The target is a PQQ-like domain-containing protein from Hymenobacter; the sequence shown may be only one domain of it. The binder is a 72-residue miniprotein.

Target sequence: MISSERNKVLVDGSVFYQTRYHITQLLELAEMYLLVEVSPLGILYNDNVTAISPAGELLWKAQVLPSVSGAVDNPYMSVRETEGQLWASNWLGWAVQLDPANGHILQKVWTK

Starting design: QNFNFDFKSEEGRREILSFMRALLSGASSLEEKALIMQSIKAAARESFGPEEEEESISLNLQLFEVFFEAIQ

The two are predicted to dock like this:
Amino acid sequence: MISSERNKVLVDGSVFYQTRYHITQLLELAEMYLLVEVSPLGILYNDNVTAISPAGELLWKAQVLPSVSGAVDNPYMSVRETEGQLWASNWLGWAVQLDPANGHILQKVWTK
Amino acid sequence: QNFNFDFKSEEGRREILSFMRALLSGASSLEEKALIMQSIKAAARESFGPEEEEESISLNLQLFEVFFEAIQ
């Protein structure tokens, strides 16, 4: 069973992977796990979506979403799988489709 | 704007989140909302030292959640 606690990913109660900051979401996909982190106040951390393999190896970190409305603090808040597509949303109302092979942005959509 | 809240107490956090919701509801653009968020984060950042990393992360999460709700 896979789960997360603070900055640790746990499999059967054992640490499987450890992130730099607190994990707020773990999304299980067919060939990877996606982790969303939140940094402390005052620390910019915009590539905060991390993909790890079923073996616990780093695959990629999501491409940084370009600055919106002049905001340099622009991390992702959530990830989801919809109709076979991988999507991530930031706190400013933008969503991006991510390439599961490398975490690059395929398209960007305004959701507000 | 200068925000004089106790960012570490339970009461102070409740007050800043309520205040933030009010400011966001009154803002007319996404740019104004983003500036409000950045201003609150800047003020709150001064209240936390390195040994208070988890409290800082916790508050950052709450601020993102309030903002996300406000732009729905």

Every structure and every effect on binding described here is the output of a prediction model; none was measured in a laboratory.

In the starting model, the binder lays helices 2 and 3 against the target. Helix 2 brings L30 to the target's W110, M37 to its W91, and K41 to its L41 and D73, the last through a salt bridge. R45 lies further along the same helix. Helix 3 supplies a largely greasy face: I57, L59, L61, F64 and F67 all meet the target. Polar contacts frame that face. E54 pairs with the target's R6, while S56 and N60 hydrogen-bond to the backbone of the target's L41 and S39.

Each design below changes the current lead, which at first is the starting design.

### Design 1: R45A

Please excuse the basic question, but what does R45A do to predicted affinity for the target?

Result: It raises it, and by a large margin. R45A enters the current lead.

On helix 2, R45 packs against the target's L41 and G42. A45 keeps only the L41 contact, while the binder's F68 gains packing on the target's W91. Less contact at the position goes with a better prediction, perhaps because a small, uncharged side chain suits the surface beside L41 better than a long, charged one.

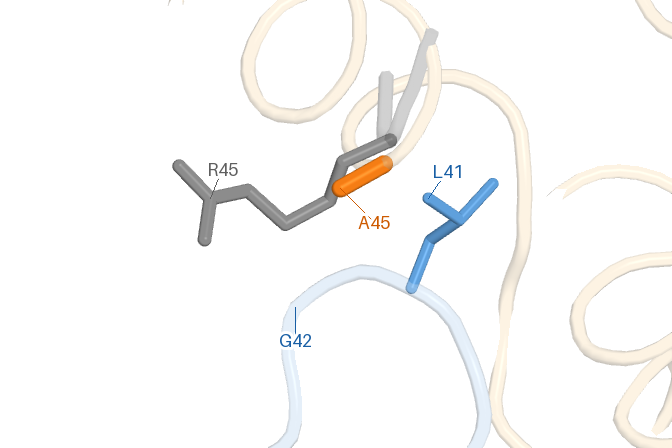
Close-up of R45A, with the old side chain in gray, the new one in orange and the target's L41 and G42 in blue. In every panel, a dashed line is a polar contact in that particular model; the discussion ignores those that don't recur across predictions.

### Design 2: L30F + I71V

I'd be much obliged if you could tell me whether L30F + I71V improves the predicted affinity of this binder for the target.

Result: Yes, predicted affinity improves, and plainly so. Both substitutions are carried forward.

L30, on helix 2, touches only the target's W110. F30 reaches L92, G93, W110 and K112. Near the end of helix 3, I71 has only slight contact with W91 and K112; V71 makes a hydrogen bond from its own backbone to K112. The broad, flat phenylalanine may well help among these residues, but this design alone cannot divide the credit between the two changes.

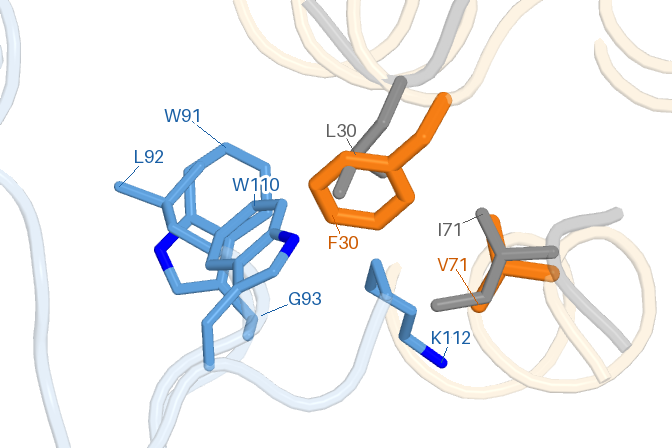
Close-up of L30F + I71V, with the target's W91, L92, G93, W110 and K112.

### Design 3: F64R

Is the F64R variant predicted to bind the target more strongly?

Result: No, it appears comparable. The current lead keeps F64.

F64 sits on helix 3 and packs on the target's M77 and W91. R64 gives up both packing contacts, settles against V38 instead, and hydrogen-bonds through its side chain to the backbone of M77. Nearby, the binder's L61 gains H22 and L63 gains L41, while F48 loses L41 and E54 loses H22. The new polar contact may roughly repay the lost aromatic packing.

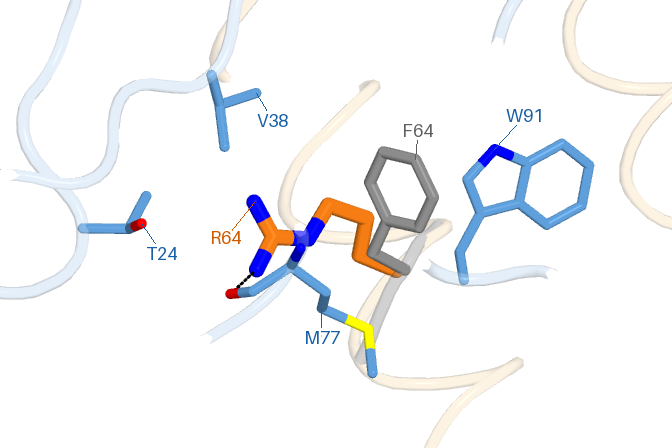
Close-up of F64R, with the target's T24, V38, M77 and W91.

### Design 4: E53Q

Please excuse the basic question, but what does E53Q do to predicted affinity for the target?

Result: It raises it, by a plain margin. E53Q joins the current lead.

At position 53 on helix 3, glutamate and glutamine pack on the same two target residues, Y21 and P40. Around them, the binder's E54 loses its contacts with H22, and L61 trades T24 for H22. The substitution keeps nearly the same size but removes a negative charge. As E53 has no charged partner among its contacts, a neutral side chain may simply be more comfortable here.

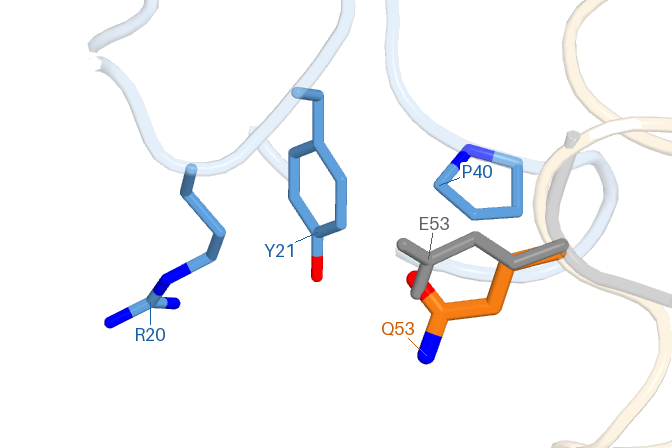
Close-up of E53Q, with the target's R20, Y21 and P40.

### Design 5: A45L + S56A

I'd be much obliged if you could tell me whether A45L + S56A improves the predicted affinity of this binder for the target.

Result: No, predicted affinity drops, and by a large margin. The current lead keeps A45 and S56.

In the lead, A45 on helix 2 rests on the target's L41. S56 on helix 3 packs on P40, and its side chain hydrogen-bonds to the backbone of L41. The model finds no trustworthy placement for the variant, so its new contacts cannot be read. Alanine cannot make the serine's side-chain hydrogen bond, which may contribute, but the bulkier L45 arrives at the same time and the two effects cannot be separated.

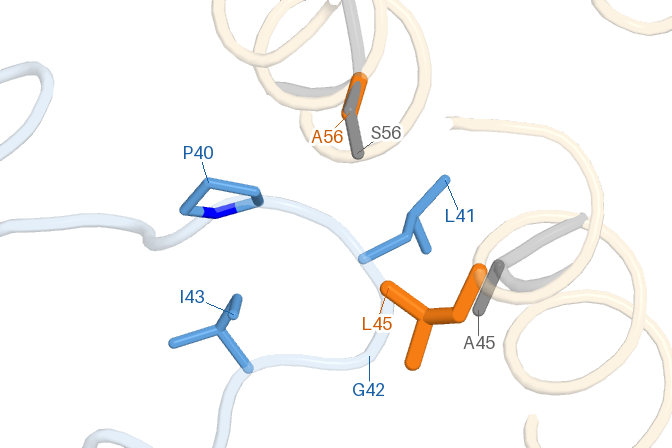
Close-up of A45L + S56A, laid onto the earlier design's pose, with the target's P40, L41, G42 and I43.

### Design 6: L59K

Is the L59K variant predicted to bind the target more strongly?

Result: No, it appears to bind far more weakly. L59 stays in the current lead.

L59, on helix 3, packs against the target's L41, one greasy side chain on another. With K59 the model again gives no reliable pose, so there are no new contacts to compare. A likely reason is that lysine puts a positive charge where the lead has a purely hydrophobic contact.

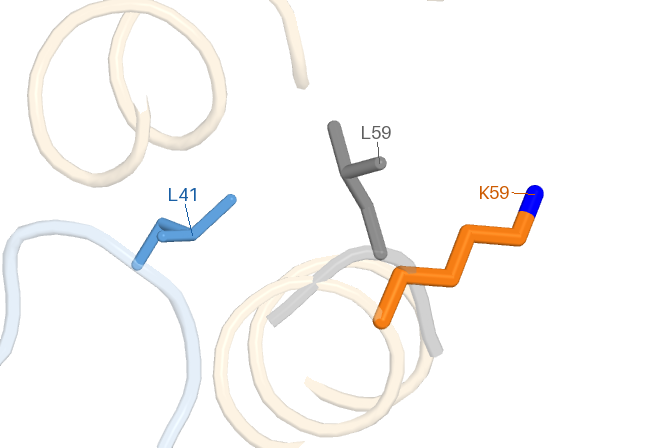
Close-up of L59K, laid onto the earlier design's pose, with the target's L41.

### Design 7: A34F

Please excuse the basic question, but what does A34F do to predicted affinity for the target?

Result: It leaves it about where it was. The current lead keeps A34.

A34, on helix 2, only grazes the target's W91 and L92. F34 packs properly on A71 and L92. The binder's Q38 also gains a hydrogen bond to D73, and E54 gains packing on R6. Against that, F30 loses its contacts with G93, W110 and K112. The new aromatic contact seems to be bought at the expense of the one already in place.

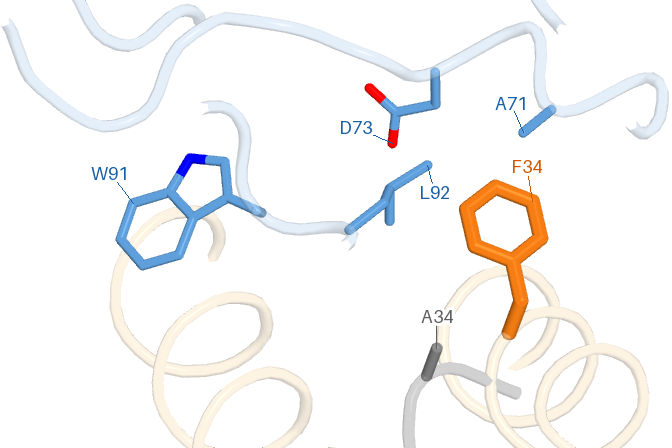
Close-up of A34F, with the target's A71, D73, W91 and L92.

### Design 8: A34Y + I57F

I'd be much obliged if you could tell me whether A34Y + I57F improves the predicted affinity of this binder for the target.

Result: No, predicted affinity is steady. Neither substitution is carried forward.

Y34, on helix 2, packs on the target's A71 and L92 and adds a side-chain hydrogen bond to the backbone of D73. On helix 3, I57 touches Y21, H22, S39 and P40, whereas F57 touches H22 and V38. The whole pose shifts: the binder's Q38 gains D73 and S56 gains L41, but F30 loses G93 and K112, and M37 loses W91. Gains and losses may cancel, and the pair cannot be split into separate effects.

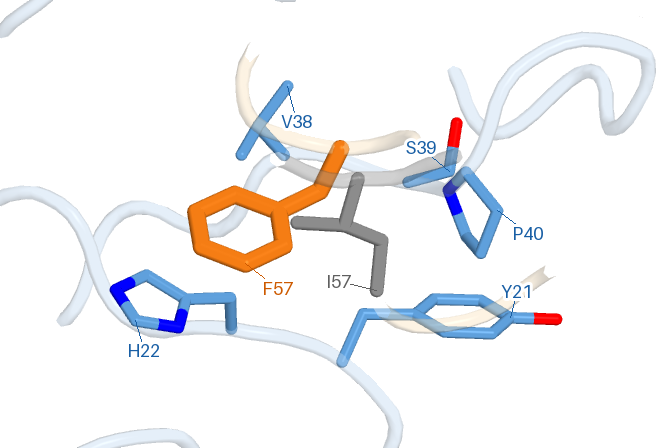
Close-up of I57F from the A34Y + I57F design, with the target's Y21, H22, V38, S39 and P40.

### Design 9: F64Y

Is the F64Y variant predicted to bind the target more strongly?

Result: No, it appears comparable. F64 remains in the current lead.

Both F64 and Y64, on helix 3, pack on the target's M77 and W91. Tyrosine keeps the aromatic ring and adds a hydroxyl, which makes no recorded contact with the target. With the packing preserved and nothing new gained, an unchanged prediction is unsurprising.

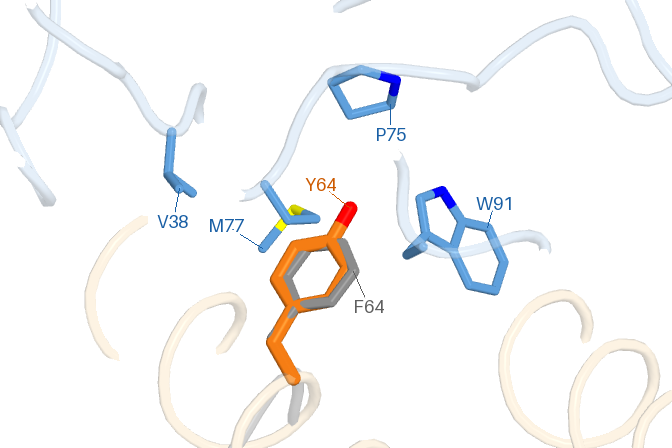
Close-up of F64Y, with the target's V38, P75, M77 and W91.

### Design 10: K41I + F68I

Please excuse the basic question, but what does K41I + F68I do to predicted affinity for the target?

Result: It reduces it, by a large margin. The current lead keeps K41 and F68.

K41, on helix 2, packs on the target's L41 and W91 and forms a salt bridge with D73. I41 retains only L41. On helix 3, F68 packs on M77 and W91, while I68 retains only M77. L61 gains T24, a small return. Losing the charge pairing with D73 probably hurts, as may losing an aromatic ring beside W91, but the share of each is unknown.

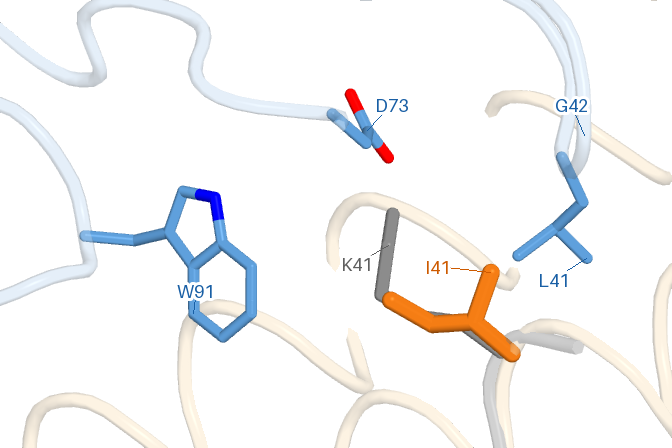
Close-up of K41I from the K41I + F68I design, with the target's L41, G42, D73 and W91.

### Design 11: Q53F + L61F

I'd be much obliged if you could tell me whether Q53F + L61F improves the predicted affinity of this binder for the target.

Result: No, predicted affinity drops, and by a large margin. Q53 and L61 stay.

Both positions are on helix 3. F53 keeps Q53's contacts with the target's Y21 and P40 and adds I43. F61 keeps V38 but exchanges H22 for T24. Elsewhere, the binder's K41 loses W91. These modest changes do not account for so large a fall. Two bulky rings may strain the fit, though which one matters more is unresolved.

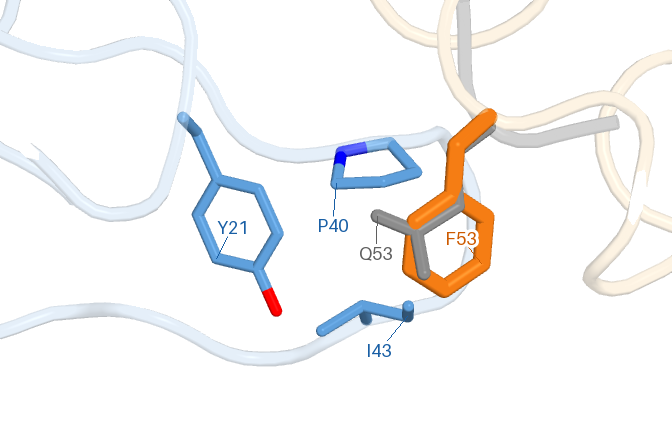
Close-up of Q53F from the Q53F + L61F design, with the target's Y21, P40 and I43.

### Design 12: F68W

Is the F68W variant predicted to bind the target more strongly?

Result: No, it appears to bind more weakly, by a plain margin. F68 stays in the current lead.

F68, on helix 3, packs on the target's M77 and W91. W68 holds M77 but loses W91, and the binder's K41 loses W91 too. Tryptophan is also aromatic, so aromaticity alone is evidently not enough; its larger size may be what disturbs the contact.

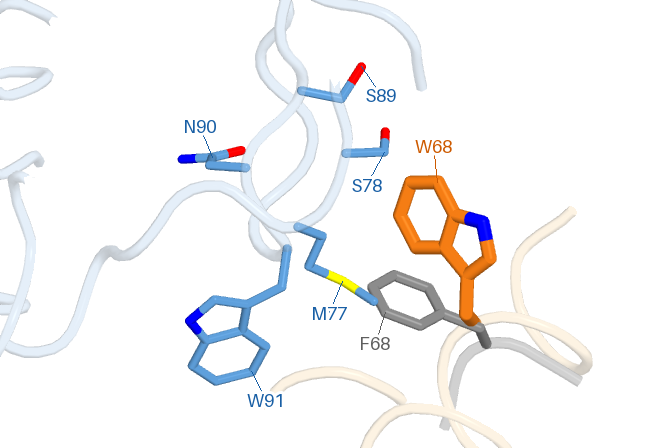
Close-up of F68W, with the target's M77, S78, S89, N90 and W91.

### Design 13: A45R

Please excuse the basic question, but what does A45R do to predicted affinity for the target?

Result: It reduces it, by a plain margin. The current lead keeps A45.

This puts the starting residue back on helix 2, now within the improved design. R45 packs on the target's L41 and G42, where A45 has only L41, and the binder's K41 loses W91. Again the longer side chain touches more yet is predicted to do worse, which fits the idea that bulk and charge are unwelcome here.

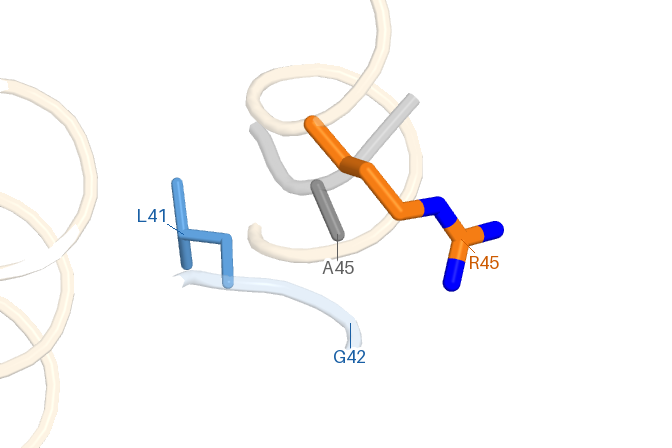
Close-up of A45R, with the target's L41 and G42.

### Design 14: L61M

I'd be much obliged if you could tell me whether L61M improves the predicted affinity of this binder for the target.

Result: No, predicted affinity is steady. The current lead keeps L61.

L61, on helix 3, packs on the target's H22 and V38. M61 keeps both and adds T24. Leucine and methionine are both hydrophobic and similar in size, so the exchange probably changes little that matters.

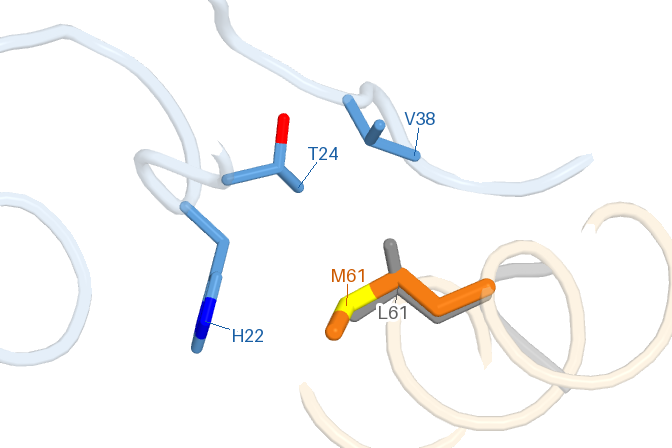
Close-up of L61M, with the target's H22, T24 and V38.

### Design 15: L61I

Is the L61I variant predicted to bind the target more strongly?

Result: No, it appears comparable. L61 stays.

I61 also holds the target's H22 and V38 and adds T24. Isoleucine has the same atoms as leucine in a differently branched shape, and this spot on helix 3 seems indifferent to that branching.

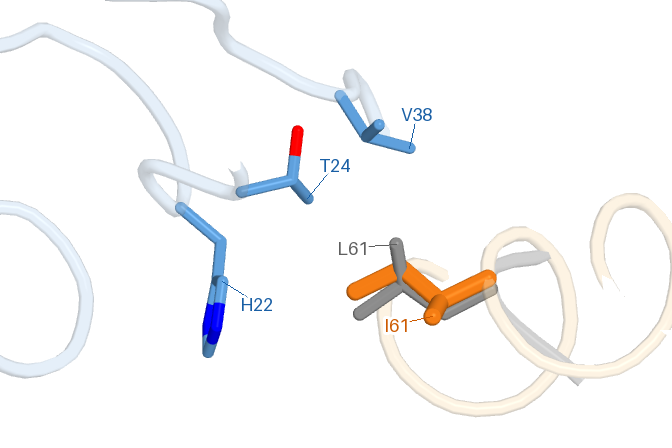
Close-up of L61I, with the target's H22, T24 and V38.

### Design 16: V71I

Please excuse the basic question, but what does V71I do to predicted affinity for the target?

Result: It leaves it about where it was. The current lead keeps V71.

Near the end of helix 3, valine and isoleucine alike only brush the target's K112. With so little contact, a slightly larger greasy side chain has little to act on. This also bears on L30F + I71V: if position 71 hardly matters, most of that gain probably belongs to F30.

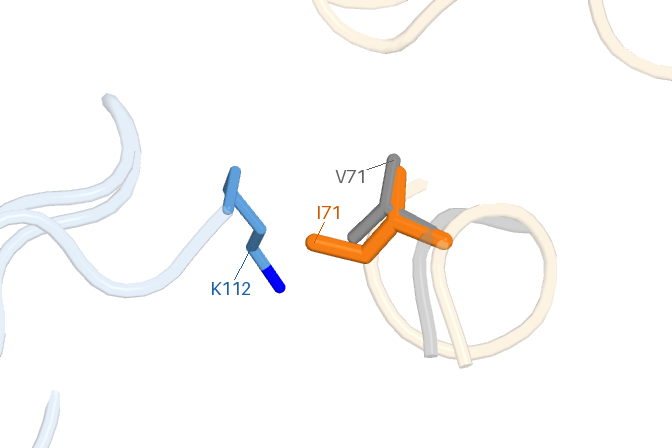
Close-up of V71I, with the target's K112.

### What this target wants from a binder

The best design overall is the one reached with E53Q. It carries R45A, L30F, I71V and E53Q, and is predicted to bind far more strongly than the starting design.

Final design: QNFNFDFKSEEGRREILSFMRALLSGASSFEEKALIMQSIKAAAAESFGPEEQEESISLNLQLFEVFFEAVQ

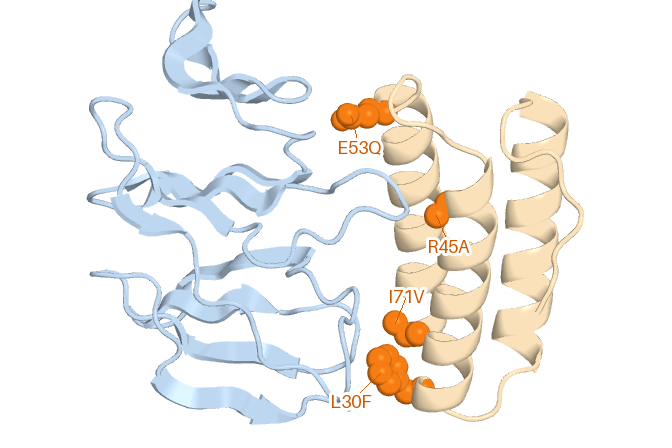
The whole final complex, with the target in pale blue, the binder in pale orange and the side chains that differ from the start as orange spheres.

The predictions favor a greasy helix 3 face with a few well-placed polar contacts. At position 59, leucine against the target's L41 is strongly preferred to lysine. Position 61 accepts leucine, methionine or isoleucine; phenylalanine there was tried only alongside Q53F, in a design that fell badly. Position 68 favors phenylalanine against M77 and W91: tryptophan is predicted to be worse, and isoleucine appeared only in the failing pair with K41I.

On helix 2, position 45 wants a small side chain. Alanine beats arginine in both directions of the swap, while leucine was tested only together with S56A. Position 30 probably wants phenylalanine, to cover L92, G93, W110 and K112. Lysine at 41 is worth keeping for its salt bridge with D73, and serine at 56 for its hydrogen bond to the backbone of L41, though neither was tested alone. At position 53, neutral glutamine is favored over glutamate.

Other positions are forgiving. Phenylalanine, tyrosine and arginine score alike at 64, as do valine and isoleucine at 71, and a larger aromatic at 34 brings no predicted gain.

What to avoid, on these predictions, is charge against the target's L41 at positions 45 and 59, and added bulk pursued for its own sake: several designs gain contacts at the changed residue without any gain in predicted affinity.